A tyrosine on a helix of the target, with a phenylalanine beside it, lay between the two halves of this binding site, one rich in leucine and valine and the other in arginine and glutamate. The target was an HU family DNA-binding protein from Actinomycetes, and the binder was a 93-residue minibinder. All the structures and effects described here came from computational predictions evaluated at the interface, and none was measured.

Target sequence: MPVSPHPHEDLLAHLARTTALAPGEAARVVAEVLAYFSETTEEYVRRRHGELQARGLTNDRIFARLGAELAARRVAAPELSVRQLRRLVYG

Starting binder: SKKKRRRNLMKILVIIGIYLLEQKGVSRKKTKRKFKRYMRRNRRYFDEKFGEDFEEELDGVFDGRPNFSESYDDDMEEDMYFFLGVLRYFLNQ

Predicted structure:
């Protein structure tokens, strides 16, 4: 029985037992959580930058947003500056 | 209200976090203690984002209640990613 392909199915069943989330909402939240936990910092920054850019945010706004998101990812670690974020995205 | 949506989103993320930590062998009681300590260390932030009584509201979540049905939307995305970071931190302890 494959264990890893369906931890999100176990999570969906758990959410169904403990909340009244609609199935689509639960699936979206679980998918976001699993993607978030599986990504390196570099993968996360590139994905989020692309998503925010596609929504029409300017780079300045994107980097400010990413700074806050990365600070949350690294609550116990040193924060990245906007300058460091630019280096991750643009090299 | 925006604070109500933030509270509901955070409750959902805490439920997921409890589940994930239990899969790693960490008890719900230990998870509750660590997360409440984290909130107390960062009280100003949590009071500003969620209101001063949010810690008590979360007691029901850690104890297996309450049930709720609110969704999140794009307005809440920044808060969601912040909360995911906090949760990831505790999952990696």
């Amino acid at each position: 029985m494959p264990v890893s392909p369906h931890p999100h199915e176990d999570l969906l069943a758990h959410l169904a037992r403990t909340t009244a989330l609609a199935p689509g909402e639960a699936a979206r939240v679980v998918a976001e959580v699993l993607a978030y936990f599986s990504e390196t910092t570099e993968e996360y920054v590139r994905r989020r930058h692309g998503e925010l850019q596609a929504r029409g945010l300017t780079n300045d706004r994107i980097f400010a947003r990413l700074g806050a998101e990365l600070a949350a990812r690294r609550v116990a670690a040193p924060e990245l500056s906007v300058r460091q974020l630019r280096r991750l995205v643009y090299g | 209200s925006k604070k109500k949506r933030r509270r509901n989103l955070m409750k959902i993320l805490v439920i997921i976090g409890i589940y994930l930590l239990e899969q790693k062998g960490v008890s719900r009681k230990k998870t509750k203690r660590k997360f409440k300590r984290y909130m107390r260390r960062n009280r100003r932030y949590f009071d500003e984002k969620f209101g001063e009584d949010f810690e008590e509201e979360l007691d029901g979540v850690f104890d297996g209640r309450p049930n709720f049905s609110e969704s999140y939307d794009d307005d809440m995305e920044e808060d969601m990613y912040f909360f995911l970071g906090v949760l990831r931190y505790f999952l990696n302890q």

The aromatic pair was the target's Tyr36 and Phe37. Binder helix 5 ran across them with Tyr81, Leu84, Leu87, Arg88 and Leu91, while its Glu77 formed salt bridges to the target's Arg48, Arg55 and Arg65. Binder helix 1 covered the aliphatic half with Ile12, Ile16 and Tyr19, and a binder loop, from Phe68 to Tyr72, reached the target's Thr19, Glu25 and Val29. Each design was made from, and compared with, the best one so far, called the template.

With F82E, predicted binding came out stronger than for the starting template. Phe82, on binder helix 5, had rested against the target's Ala72, which the glutamate only grazed, and binder Tyr89 lost contact with the target's Ala76. A carboxylate may have suited this arginine-rich neighborhood better than a large ring, although no new salt bridge appeared. The swap was kept.

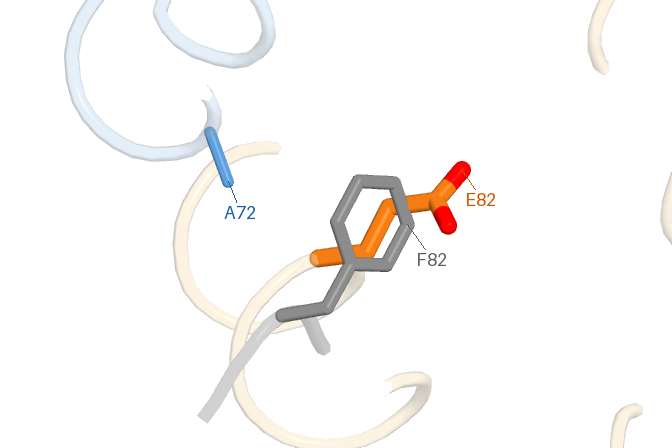
F82E is shown beside the target's Ala72, with the old side chain gray, the new one orange and the target's residues blue. The close-ups each come from a single predicted structure, whose polar contacts are dashed; a bond that most other predictions lack is treated as absent in the text.

Under S69P+M80L, modelled binding was better. In the binder loop, Ser69 had lacked a steady partner, whereas proline lay against the target's Thr19 and made a backbone hydrogen bond with Ala20. On helix 5, Met80 had touched the target's Val29 and Glu32, and leucine only brushed Glu32. Binder Pro66 also left the target's Thr18. Proline may have steadied the loop, but neither swap was tested alone. Both entered the template.

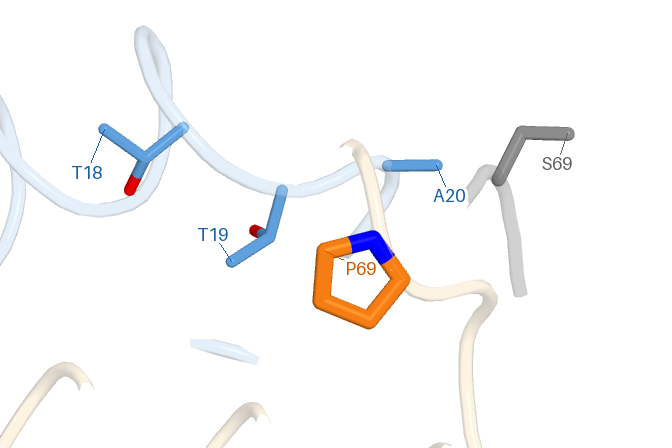
S69P is shown with the target's Thr18, Thr19 and Ala20, the old binder laid onto the new pose.

Given Y89M, the design was expected to fall short of the template in binding. Tyr89, on binder helix 5, had no consistent contact in that template. Methionine reached the target's Arg74, and the backbone of binder Gly85 gained a hydrogen bond to the target's Tyr36. These added contacts did not explain the decline, and tyrosine stayed.

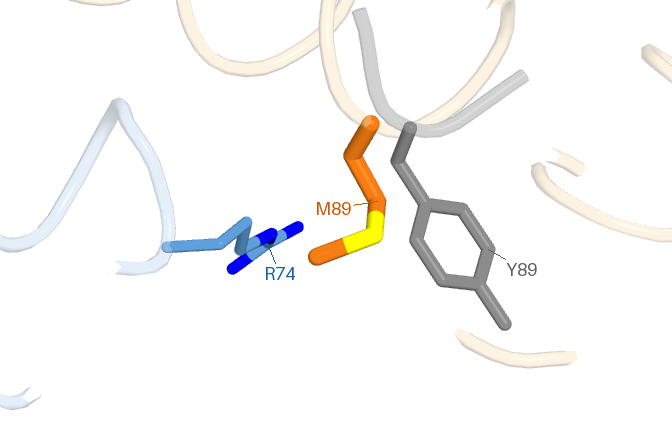
Y89M is shown next to the target's Arg74.

On making K24R, predicted binding stayed about where it was. Neither lysine nor arginine at this helix 1 position engaged the target steadily, and the positive charge was conserved, so the interface probably saw little difference. The template kept Lys24.

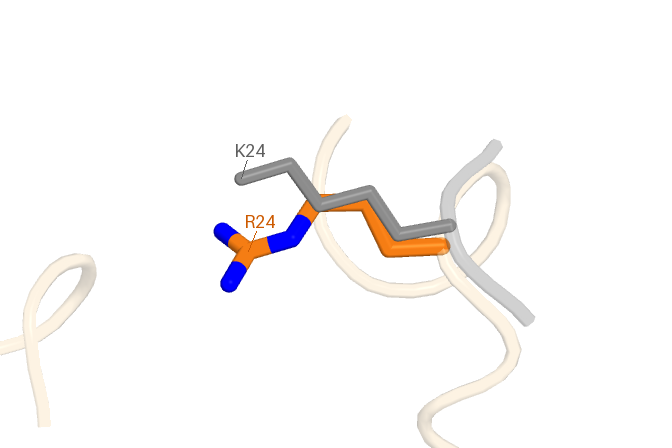
K24R is shown with no target residue close enough to be drawn.

In the predictions, L13V+I16R+L84K appeared to compromise binding severely. No reliable pose emerged, so only the old contacts could be read. On helix 1, Leu13 had skimmed the target, while Ile16 had nestled among the target's Leu11, Leu15, Val29 and Val33. On helix 5, Leu84 had covered the target's Val33 and Tyr36. Forcing charges onto these nonpolar surfaces was the likely cost, though the blame could not be divided. All three swaps were dropped.

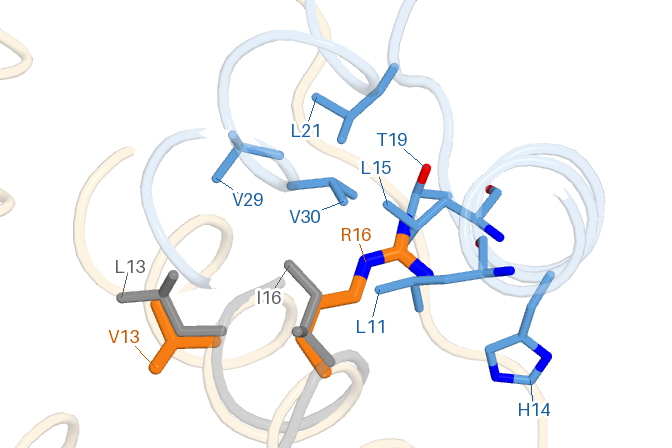
I16R and L13V are laid onto the earlier design's pose, near the target's Leu11, Leu15, Val29 and Val30.

As a variant of the template, I12L was predicted to be about as effective a binder. Ile12, on helix 1, had touched the target's Leu21. Leucine kept that contact and added Val29, but binder Ile16 and Phe68 lost the target's Val29 and Thr19, respectively. The isomer seemed merely to redistribute the packing, and it was not adopted.

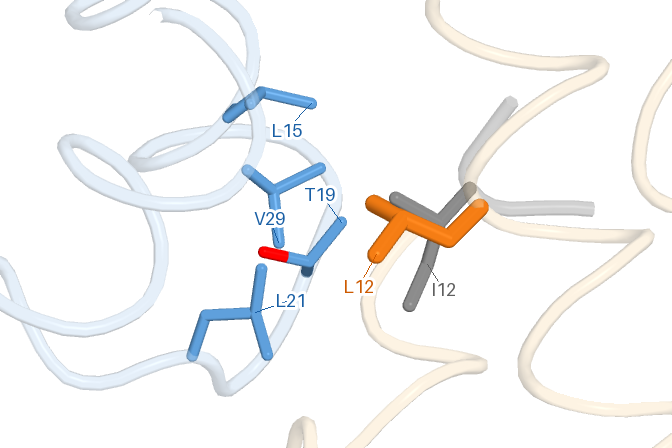
I12L is shown among the target's Leu15, Thr19, Leu21 and Val29.

With Y19M, computed binding came out weaker than for the template. Methionine on helix 1 met the same target residues as tyrosine, namely Asp10, Leu11 and His14, while binder Pro69 lost its hold on the target's Thr19 and Ala20. A flexible chain may have covered this patch less well than a rigid ring with a polar tip. Tyr19 remained.

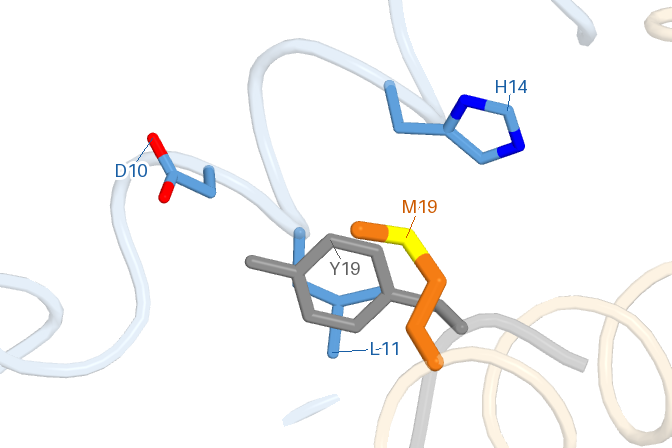
Y19M is shown against the target's Asp10, Leu11 and His14.

Under G17L+R44E+E70A, predicted binding was better. Binder positions 17, on helix 1, and 44, on helix 3, had no steady target contact before or after. In the loop, Glu70 had grazed the target's Ala20 and Leu21, and alanine settled onto Leu21. Nearby contacts were traded: binder Tyr72 gained a backbone hydrogen bond to the target's Glu25, while binder Pro69 lost its bond to the target's Ala20. This design alone could not assign the credit, and all three swaps went forward.

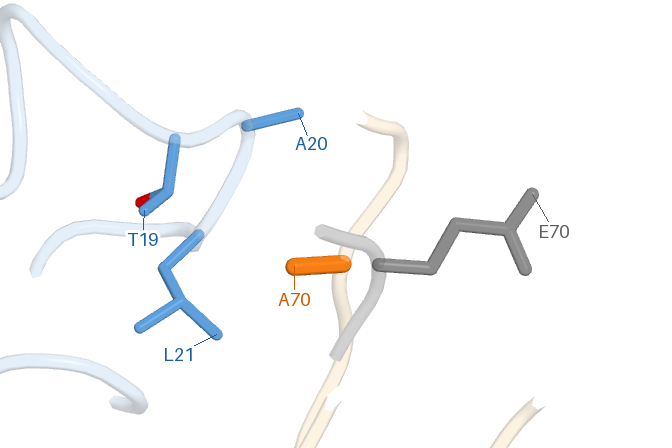
E70A is shown with the target's Thr19, Ala20 and Leu21.

Given A70E, the design was expected to surpass the new template in binding. The restored glutamate gave up alanine's close contact with the target's Leu21, but binder Ile16 regained the target's Val29, and binder Ser71 hydrogen-bonded to the target's Glu25. This became the template. The reversal implied that the preceding gain came from G17L, R44E or both, perhaps through the binder's own fold, since leucine favors a helix far more than glycine does.

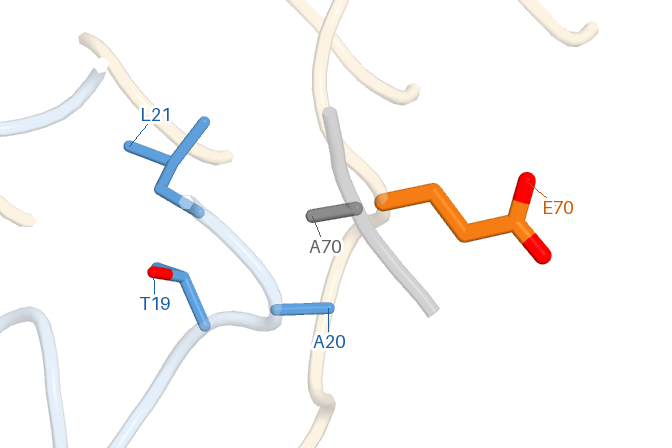
A70E is shown with the target's Thr19, Ala20 and Leu21.

On making L80R+Y81W, predicted binding went down sharply. On helix 5, Arg80 formed a salt bridge with the target's Glu32, which leucine had hardly reached. Tyr81 had hydrogen-bonded to the target's Glu32 and Arg48, and tryptophan lost those bonds while still lying against Tyr36, Tyr44 and Arg48. Binder Glu77 also lost its bridge to the target's Arg65. The bulkier ring, lacking a hydroxyl, plausibly fitted this partly polar pocket poorly, though arginine may have contributed. Neither swap was kept.

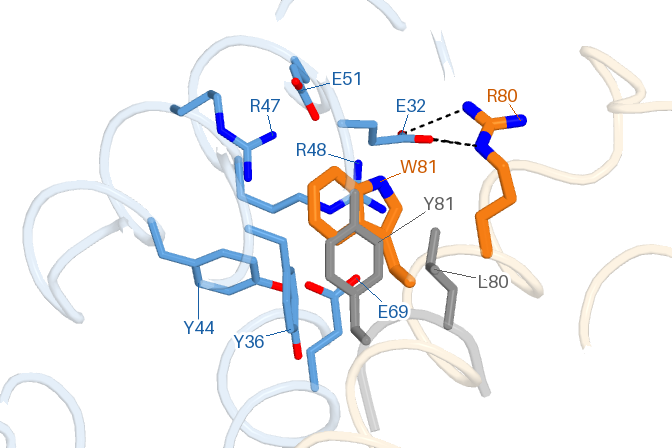
Y81W and L80R are shown with the target's Glu32, Tyr36, Tyr44, Arg48 and neighbors.

In the models, F68T appeared to be roughly neutral for binding. Phe68, in the binder loop, had lain along the target's Thr18 and Thr19, with a backbone hydrogen bond to Thr18. Threonine retained only Thr19, but binder Ile15 picked up the target's Thr18, which may have compensated. The template was unchanged.

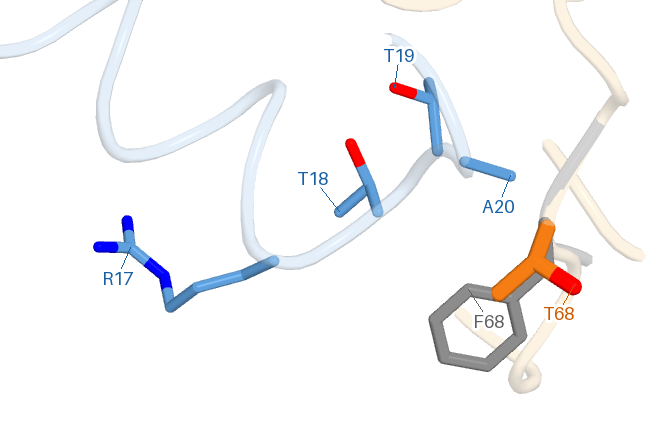
F68T is shown beside the target's Arg17, Thr18, Thr19 and Ala20.

As a variant of the template, R41V+L91R was predicted to be a much weaker binder. Position 41, on helix 2, had no steady target partner with either residue. On helix 5, Arg91 still touched the target's Phe37, as leucine had. A charged group probably made a poorer cover for that hydrophobic ring, although an effect of Val41 on the binder's fold could not be excluded. The pair was discarded.

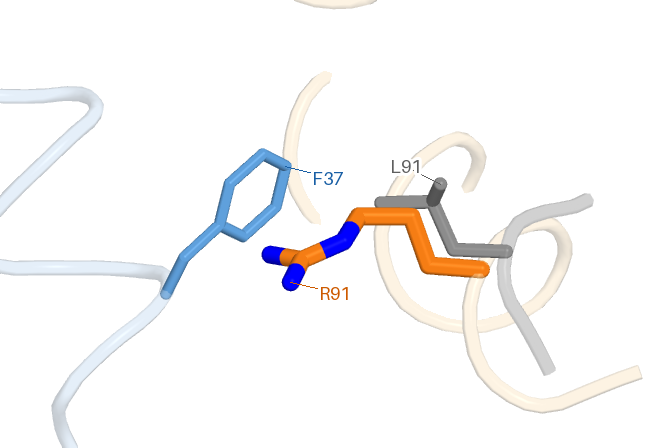
L91R is shown against the target's Phe37.

With F68R+E70M+Y81N, modelled binding came out far weaker than for the template. The pose shifted. In the loop, Arg68 lost phenylalanine's grip on the target's Thr18, while Met70 gained a backbone hydrogen bond with the target's Thr19. Asn81 left the pocket that tyrosine had filled and met the target's Arg73, which binder Arg88 no longer held. Losing the Tyr81 ring and its hydrogen bonds was a likely cause, but it was not isolated. None of these swaps went forward.

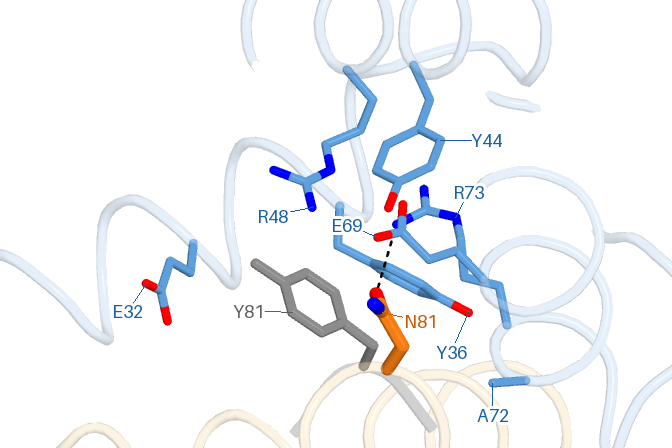
Y81N is shown with the target's Glu32, Tyr36, Tyr44, Arg48, Arg73 and neighbors.

Under I15F, predicted binding was much worse. Ile15, on helix 1, had only skimmed the target, whereas phenylalanine pressed against the target's Leu11, His14 and Leu15. Binder Ile16 and Tyr72 both lost the target's Val29, and binder Ser71 lost its bond to the target's Glu25. The ring seemed to act as a wedge, gaining local contact at the expense of the wider fit. Ile15 stayed.

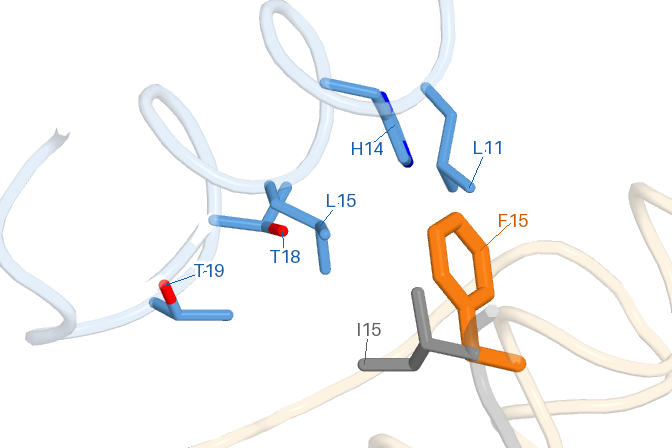
I15F is shown among the target's Leu11, His14, Leu15, Thr18 and Thr19.

Given P69N+G85A, the design was expected to bind less well than the template. Asparagine in the loop lost proline's contact with the target's Thr19 and its backbone bond to Ala20. On helix 5, Gly85 had lightly touched the target; alanine set a methyl against the target's Ala72, and binder Arg88 lost its hydrogen bond to the backbone of the target's Arg73. Either a looser loop or a crowded helix could have been responsible. Both swaps were dropped.

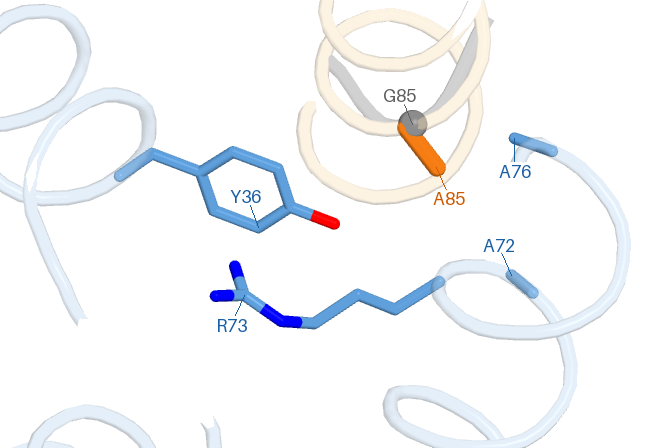
G85A is shown with the target's Tyr36, Ala72, Arg73 and Ala76.

On making I15L+Y19F+P69D, computed binding went down. On helix 1, Leu15 leaned more firmly on the target's His14, and Phe19 kept tyrosine's contacts with the target's Asp10, Leu11 and His14. In the loop, Asp69, like asparagine before it, lost the backbone bond to the target's Ala20. That shared loss suggested a role for proline, though the helix swaps could also have mattered. The template stood.

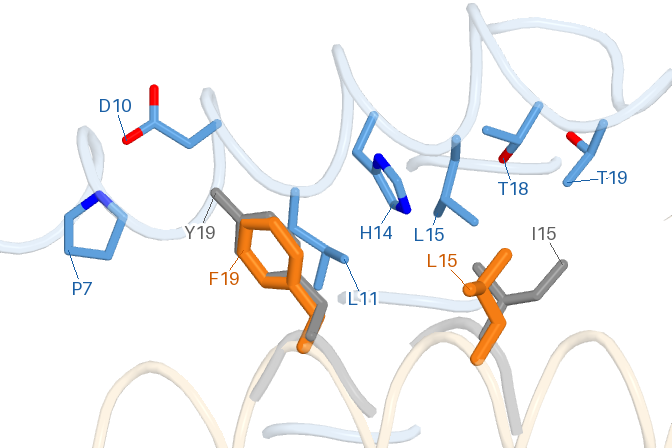
Y19F and I15L are shown with the target's Asp10, Leu11, His14, Leu15 and neighbors.

In the predictions, N42W+E82Y appeared to weaken binding. Asn42, in a binder loop, had had no steady partner, and tryptophan reached the target's Pro78 and Glu79. Tyr82 put a ring back against the target's Ala72, which glutamate had only grazed. This may have undone the benefit of F82E, but the tryptophan's own effect remained unknown. Neither swap was retained.

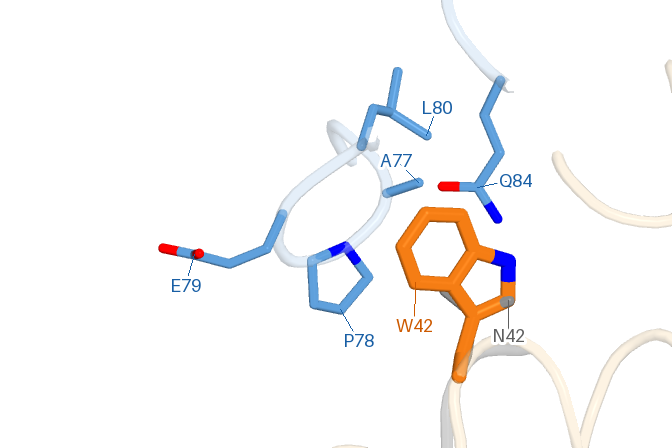
N42W is shown near the target's Ala77, Pro78, Glu79 and Leu80, the old binder laid onto the new pose.

As a variant of the template, L80K was predicted to be a weaker binder. Lysine on helix 5 formed a salt bridge with the target's Glu32, which leucine had merely brushed, and no other contact changed. As may also have happened with Arg80, the ion pair perhaps failed to repay the cost of stripping water from its charges. Leu80 remained.

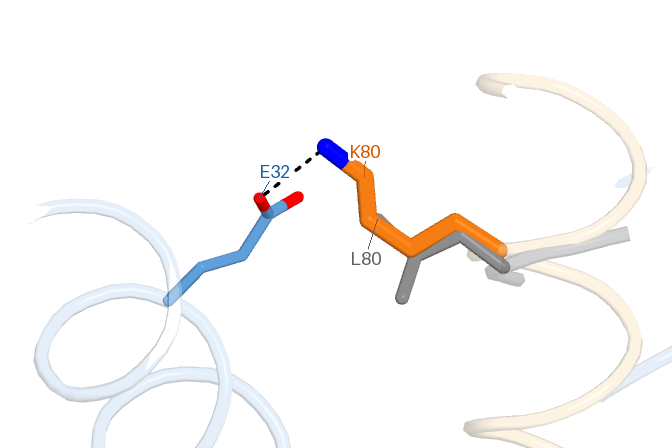
L80K is shown beside the target's Glu32.

With I16M+F68Y+P69W, predicted binding came out far weaker than for the template. Met16 kept isoleucine's hydrophobic partners and added the target's Val30. In the loop, Tyr68 and Trp69 scarcely met the target, losing the backbone bonds to its Thr18 and Ala20, and binder Ser71 let go of the target's Glu25. The contacts pointed to a dislodged loop, without clearing methionine. The swaps were rejected.

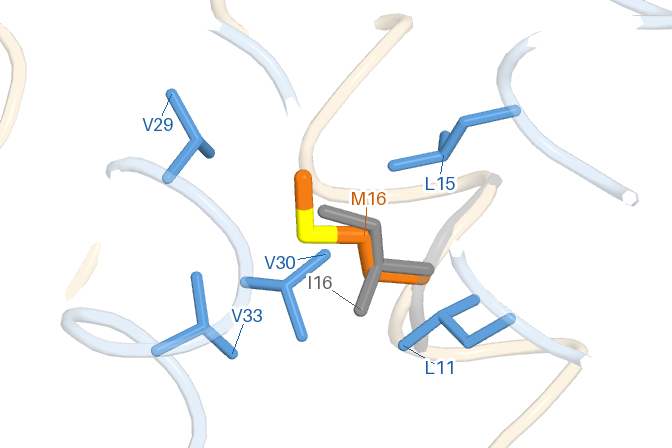
I16M is shown among the target's Leu11, Leu15, Val29, Val30 and Val33.

The best design overall was therefore the template left by A70E. It carried G17L+R44E+S69P+M80L+F82E relative to the start, had a confidently modelled interface, and was predicted to bind far better.

Final binder: SKKKRRRNLMKILVIILIYLLEQKGVSRKKTKRKFKRYMRRNREYFDEKFGEDFEEELDGVFDGRPNFPESYDDDMEEDLYEFLGVLRYFLNQ

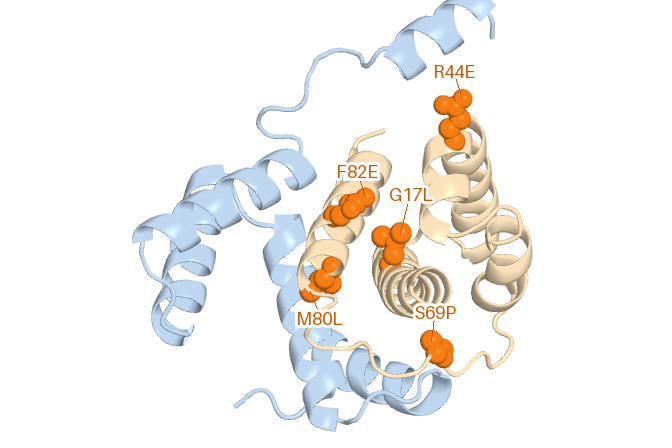
The whole final complex is shown with the target pale blue, the binder pale orange and the side chains that differ from the start as orange spheres.

Against this target, the predictions favored a hydrophobic core with polar contacts around it. Binder Ile16 and Leu84 covered the target's leucine and valine patch and Tyr36, while binder Leu87 and Leu91 covered the target's Phe37. Binder Tyr81 offered both a ring for its pocket and a hydroxyl for the target's Glu32 and Arg48, and both designs that replaced it fared far worse, albeit alongside other swaps. Binder Glu77 paired with the target's arginines and binder Arg88 held the backbone of the target's Arg73, though neither was varied.

Elsewhere on the binder, the predictions preferred tyrosine to methionine at 19 and 89, glutamate to alanine at 70, and glutamate to an aromatic ring at 82. The best designs had proline at 69, where the final loop paired backbone to backbone with the target. Position 12 accepted leucine, and position 68 accepted threonine. The predictions disfavored a bulky ring at 15, a positive charge at 80 even when it formed a salt bridge, and combinations that put charges at the hydrophobic positions 16, 84 or 91.